Mutating a nanobody against a DUF448 domain-containing protein

The target was a DUF448 domain-containing protein from a Clostridiales bacterium.

Target sequence: MTGKKVPMRTCIACRACKEKKDLLRIVKTNEGIVPDASGKLSGRGAYVCYDSVCVAKMKKTKALNRAFSCDVPESVYDGIEEAIKSENKS

Starting nanobody, numbered sequentially along the chain rather than by an antibody scheme: QVQLQESGGGLVQSGGSLRLSCAASRNISFFLIMGWYRQAPGNQRELVASIAFFGDTNYVDSVKGRFTISRDIAENTVYLQMNSLNPEDTAVYYCKGLRTTRRGAEEYWGKGTQVTVSS

Every structure and every effect on binding described here was computed, not measured in an experiment.

The first variant carried G104S in CDR3. With the starting design as the reference, the mutation lowered predicted affinity and was dropped. Binder Gly104 had only grazed target Lys40, and the serine variant could not be placed reliably on the target. So faint a contact does not explain the loss, though the loop may have needed a backbone shape that glycine adopts more easily.

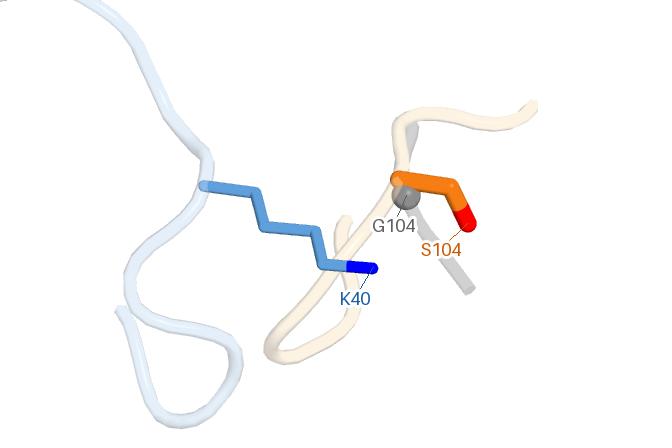
G104S overlaid on the reference pose near target Lys40, with the old residue in gray, the new one in orange and target residues in blue. In every panel, a dashed line is a polar contact in that particular model; only those that persist from model to model count as bonds in the text.

F53W, in CDR2, left predicted affinity diminished versus the reference and was set aside. Binder Phe53 had rested against target Pro35, whereas the tryptophan variant had no dependable binding pose. Aromatic rings generally pair well with proline, but the larger indole may not have fitted the loop as it then stood.

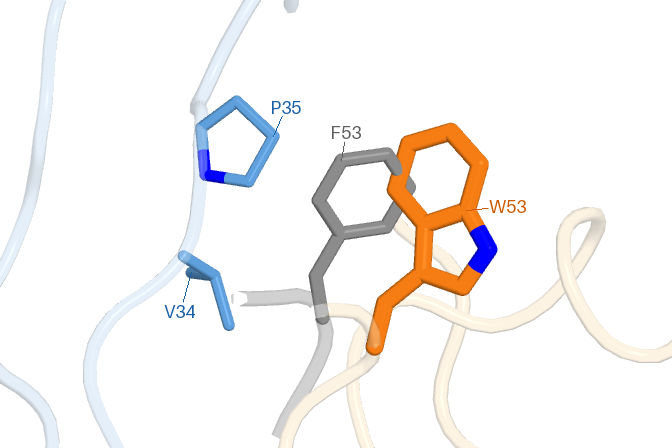
F53W overlaid on the reference pose, with target Val34 and Pro35.

F54L was evaluated next, and the prediction for binding was unfavorable, so it was not kept. In CDR2, binder Phe54 had spanned a largely nonpolar patch formed by target Ile33, Val34 and Pro35 on a strand and Val76, Gly79 and Ile80 on a helix. With leucine the pose became uncertain. A smaller, branched side chain perhaps covered less of the patch while offering no new interaction in return.

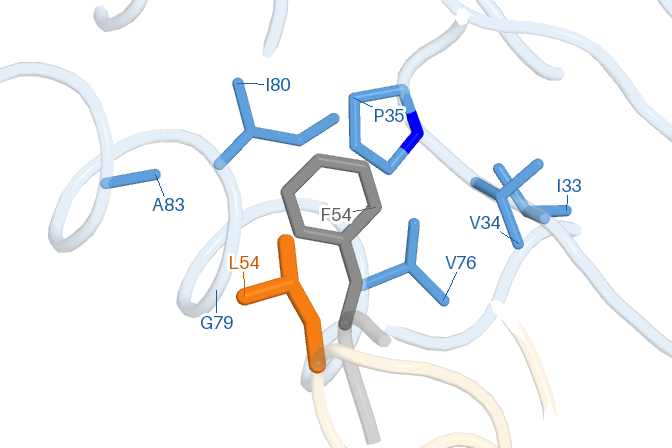
F54L overlaid on the reference pose among target Ile33, Val34, Pro35, Val76, Gly79 and Ile80.

Relative to the reference, A52L in CDR2 raised predicted affinity, and this variant became the new reference. Binder Ala52 had touched only target Gly32, while leucine also reached Val34, a natural partner for a longer hydrophobic side chain. The surroundings adjusted too. Binder Leu47 and Ser50 gained packing against target Glu31, binder Asp56 gained a hydrogen bond to target Ser75, and binder Phe54 lost contact with target Ile33, Val34 and Pro35. The benefit may have come from this resettling as well as from the leucine's own contact.

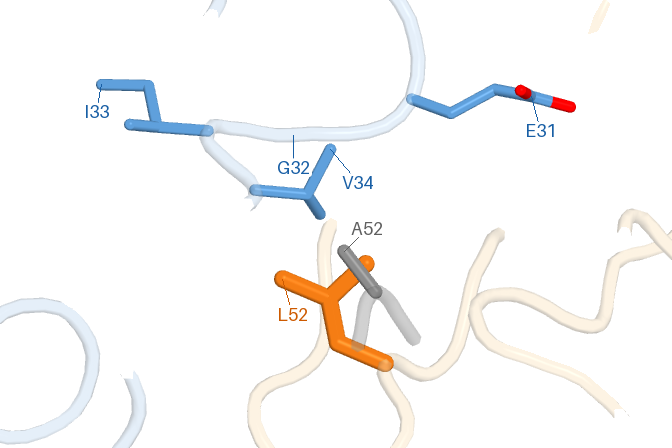
A52L beside target Glu31, Gly32, Ile33 and Val34.

With I33T in CDR1, predicted affinity was greatly diminished, and the reference stood. The binder's Ile33 had lain against target Glu31 and Val34, and no trustworthy pose emerged with threonine. Both side chains branch at the beta carbon, but threonine is shorter and polar, which suggests that the nonpolar reach of isoleucine mattered.

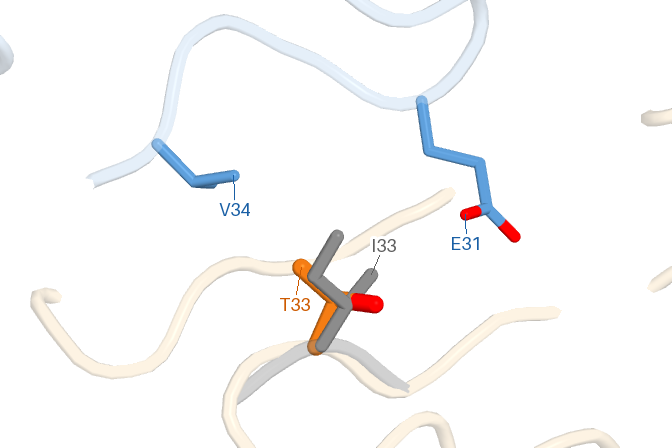
I33T overlaid on the reference pose, with target Glu31 and Val34.

S50R, in CDR2, was judged strongly unfavorable for predicted binding and was discarded. Binder Ser50 had both packed against target Glu31 and hydrogen-bonded to its backbone. An arginine near a glutamate might seem to promise a salt bridge, but this variant could not be positioned with confidence. The long side chain probably lacked room and could not reproduce the short backbone bond.

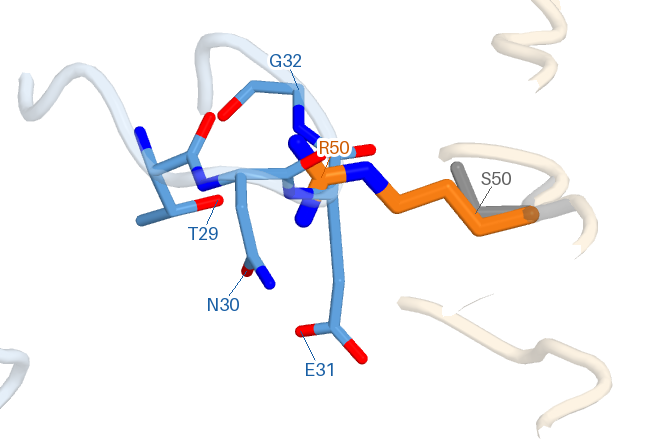
S50R overlaid on the reference pose near target Thr29, Asn30, Glu31 and Gly32.

Against the same reference, N58I in CDR2 lowered modelled affinity and was not adopted. Binder Asn58 had made another hydrogen bond to the backbone of target Glu31, whereas isoleucine merely brushed target Asn30, Glu31 and Gly32. Binder Ser50 also lost its packing against Glu31. A new contact between binder Phe53 and target Gly79 apparently did not make up for these losses.

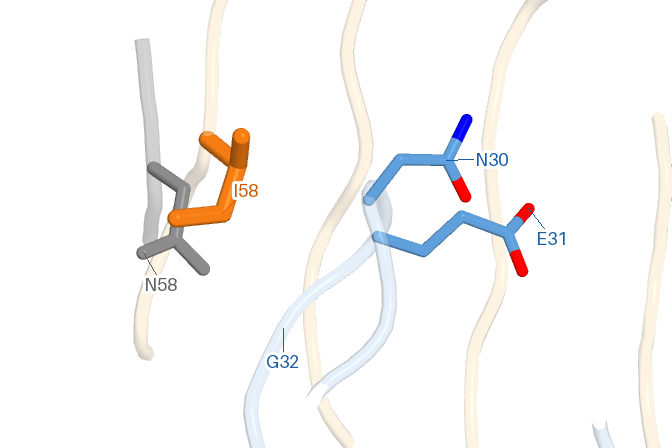
N58I beside target Asn30, Glu31 and Gly32.

S50G left predicted affinity far below that of the reference, so serine stayed. Glycine removed the side chain that had touched target Glu31 and bonded to its backbone, and the modelled complex became unreliable. Since glycine cannot crowd its neighbors, the result suggests that serine contributed more than small size.

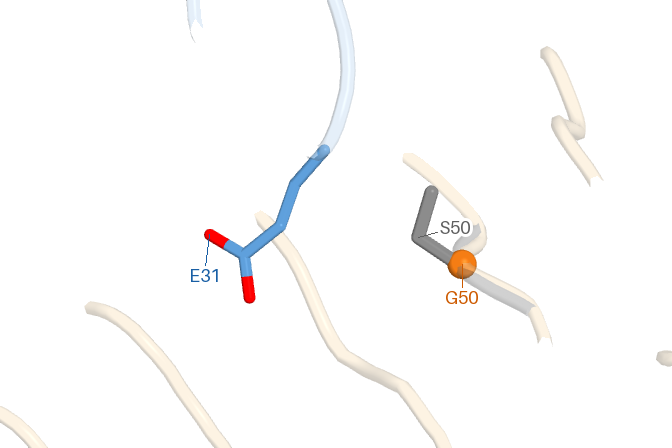
S50G overlaid on the reference pose, with target Glu31.

For N58K, the computed effect on binding was strongly unfavorable, and the mutation was dropped. The binder gave up the asparagine that had bonded to the backbone of target Glu31, and no convincing pose was found. A flexible, positively charged lysine seemed a poor substitute for a compact amide, even beside an acidic residue.

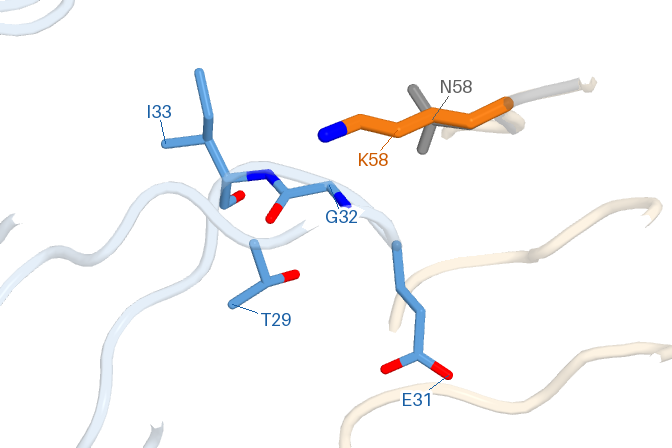
N58K overlaid on the reference pose near target Thr29, Glu31, Gly32 and Ile33.

Compared with the reference, S50F sharply lowered predicted affinity and was rejected. Phenylalanine put a bulky ring where the binder's hydroxyl had met the backbone of target Glu31, and the pose was left in doubt. With arginine, glycine and phenylalanine all faring badly, the simplest inference was that this position needed both compactness and a hydrogen-bonding group.

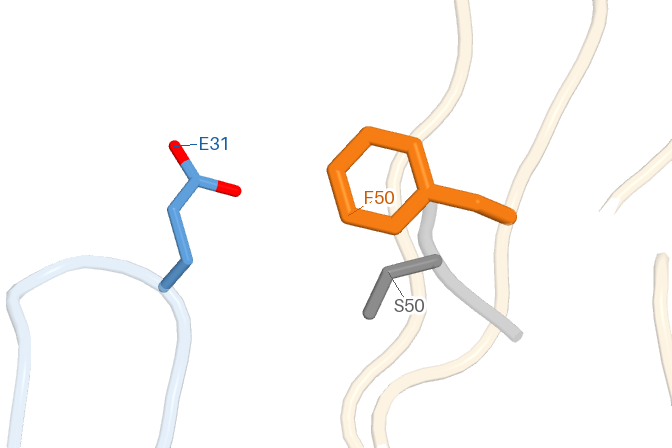
S50F beside target Glu31.

After L98F in CDR3, predicted affinity was much diminished, and leucine was retained. Binder Leu98 had nestled against target Leu41, but the phenylalanine variant had no well-defined placement. Both residues are hydrophobic, so the likely problem was shape, with a broad, rigid ring unable to fit where a branched aliphatic chain had.

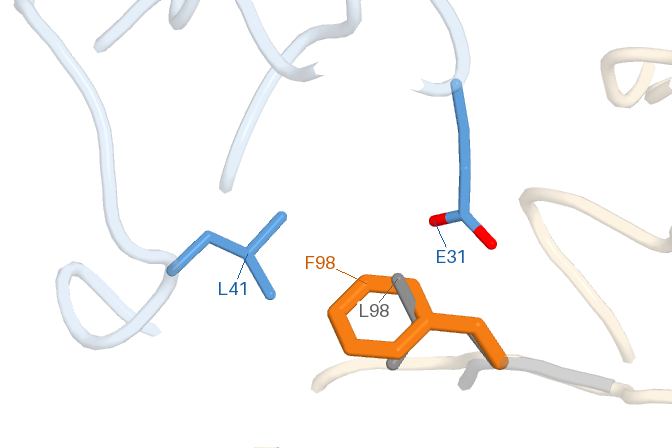
L98F overlaid on the reference pose, with target Glu31 and Leu41.

A105L, also in CDR3, was predicted to be highly unfavorable for binding and was not carried forward. Binder Ala105 had made only glancing contact with target Ser38 and Leu41, and enlarging it gave no reliable complex. Those light contacts do not account for so large a loss, although leucine may have crowded the interface or disturbed the loop.

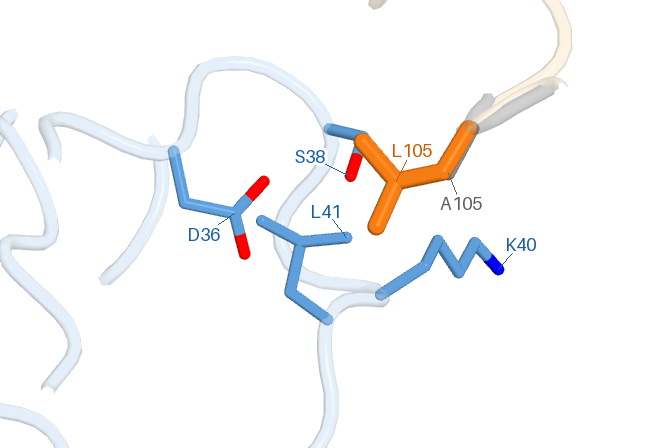
A105L overlaid on the reference pose near target Asp36, Ser38, Lys40 and Leu41.

With the A52L design still the reference, T101Q in CDR3 reduced computed affinity and was dropped. Binder Thr101 had shared a backbone-to-backbone hydrogen bond with target Ser38, and glutamine preserved it. The contacts therefore left the decline unexplained.

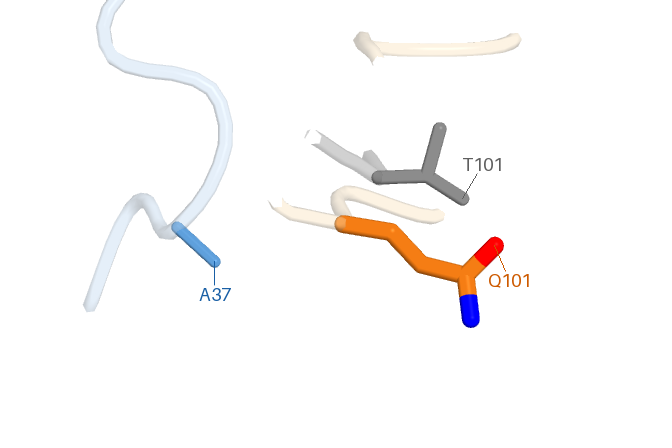
T101Q beside target Ala37.

I33P left modelled affinity greatly diminished, and the reference was unchanged. It removed the CDR1 isoleucine that had leaned on target Glu31 and Val34, and the variant's position on the target was uncertain. Proline has less reach, restricts the backbone and lacks an amide hydrogen, so both packing and local structure may have suffered.

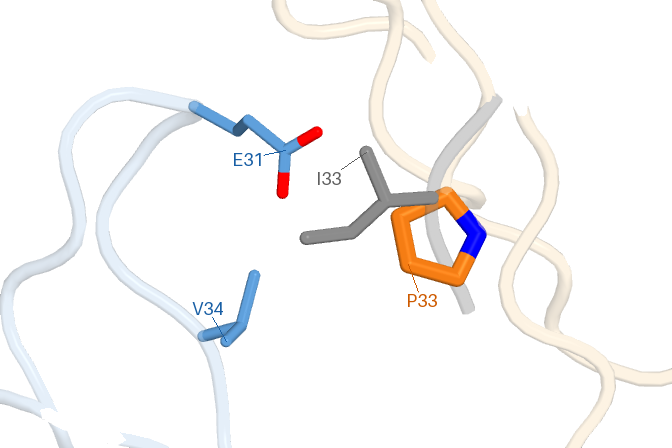
I33P overlaid on the reference pose, with target Glu31 and Val34.

F54N was evaluated, and the prediction for binding was favorable, making A52L+F54N the reference. Binder Phe54, no longer touching the target strand, had been resting on Val76 and Gly79 of the helix. Asparagine instead formed a hydrogen bond to the backbone of target Ser75, while neighboring binder Phe53 gained contacts with target Val34 and Gly79. The small amide seemingly supplied a polar anchor and let the adjacent ring settle in. The leucine tried earlier had no side-chain group for such a bond, though it was also tested without A52L.

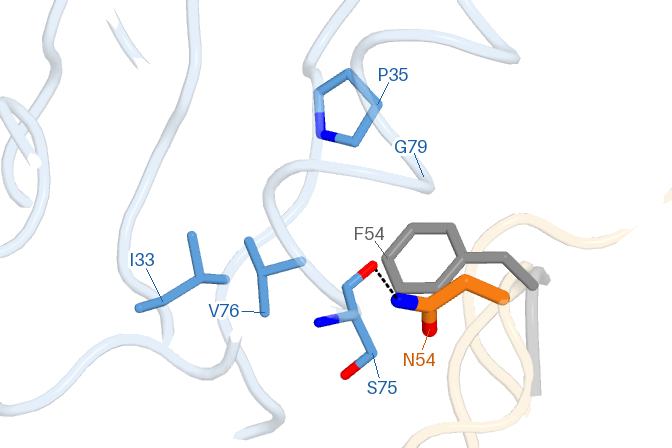
F54N among target Ile33, Pro35, Ser75, Val76 and Gly79.

Tried on this reference, F53W raised predicted affinity, and A52L+F54N+F53W took over as the reference. Tryptophan touched the same target residues as phenylalanine, namely Val34, Pro35 and Gly79, and its broader ring plausibly covered them more fully. The gain came despite the loss of a salt bridge between binder Arg102 and target Glu87. The same mutation had been unfavorable in the starting design, so the changes at binder positions 52 and 54, alone or together, may have made room for it. A rejected mutation can be worth revisiting once its neighbors change.

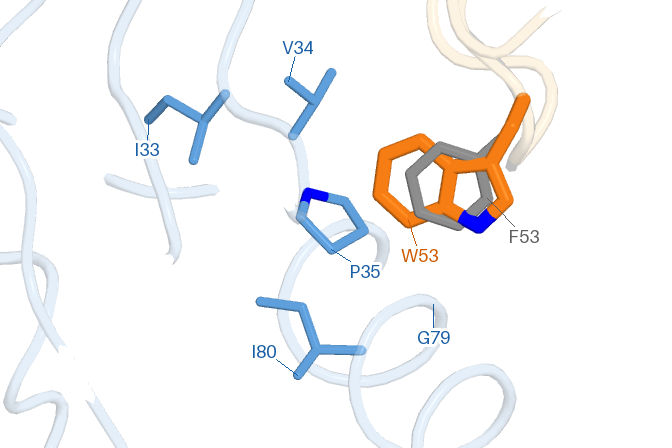
F53W among target Ile33, Val34, Pro35, Gly79 and Ile80.

With D56N in CDR2, predicted affinity was diminished versus the reference, so aspartate stayed. Both side chains hydrogen-bonded to target Ser75, and the variant even regained the salt bridge from binder Arg102 to target Glu87. The contacts thus offered no clear cause, although a charged carboxylate may have accepted the hydrogen bond more strongly than a neutral amide.

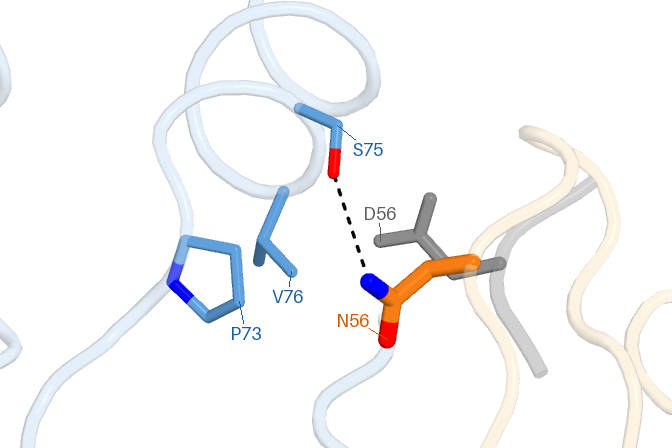
D56N beside target Pro73, Ser75 and Val76.

For R102F in CDR3, the computed effect on binding was unfavorable, and the mutation was not kept. Binder Arg102 had only skimmed target Lys21, Ala37 and Tyr50, and phenylalanine made similarly faint contact with target Ala37 and Ser38. These contacts explain little, but a hydrophobic ring with nowhere to bury itself may have suited the site less than a charged side chain.

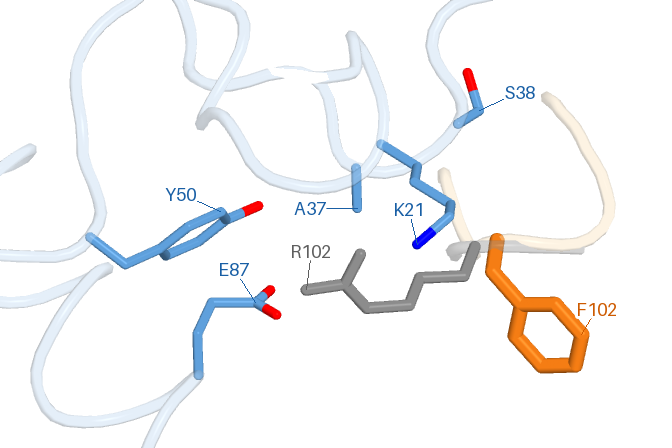
R102F near target Lys21, Ala37, Ser38, Tyr50 and Glu87.

The best design overall was A52L+F53W+F54N, with all three mutations adjacent in CDR2. It was predicted to bind far better than the starting nanobody, and its interface was modelled with confidence.

Final sequence: QVQLQESGGGLVQSGGSLRLSCAASRNISFFLIMGWYRQAPGNQRELVASILWNGDTNYVDSVKGRFTISRDIAENTVYLQMNSLNPEDTAVYYCKGLRTTRRGAEEYWGKGTQVTVSS

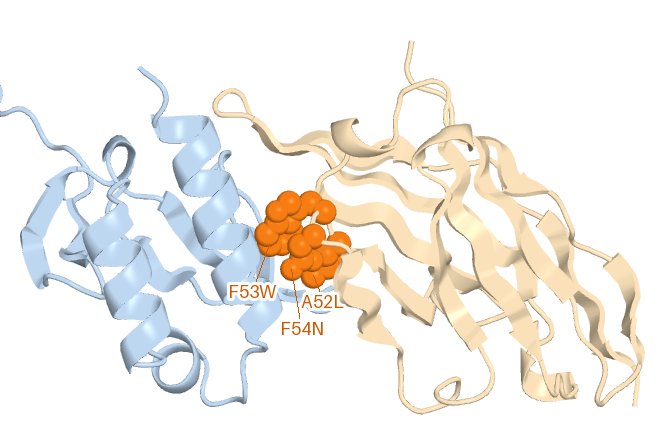
The whole final complex, with the target in pale blue, the binder in pale orange and the side chains of A52L+F53W+F54N as orange spheres.

The predictions favored a binder that surrounded target Glu31 with well-placed polar groups. Binder Lys96 supplied a salt bridge and framework Tyr37 a hydrogen bond, with Leu47 packed alongside, though none of these was varied. The backbone of Glu31 called for short hydrogen-bonding side chains, Ser50 and Asn58, and every replacement tried at those two binder positions was disfavored.

Around target Val34, the predictions favored nonpolar cover from binder Leu32, Ile33 and Leu52, with Trp53 bridging to Gly79 on the target helix once Leu52 and Asn54 were present. Target Ser75 was best met by polar partners, an amide at binder position 54 and a carboxylate at 56. In CDR3, binder Leu98 and Thr100 lay against target Leu41, and the backbone of binder Thr101 paired with that of target Ser38.

The predictions argued against placing long positive side chains at binder positions 50 or 58 merely because a glutamate is near, and against trading their hydrogen bonds for hydrophobic bulk. They also disfavored shortening binder Ile33, neutralizing Asp56, making Arg102 aromatic, and enlarging Leu98, Thr101, Gly104 or Ala105.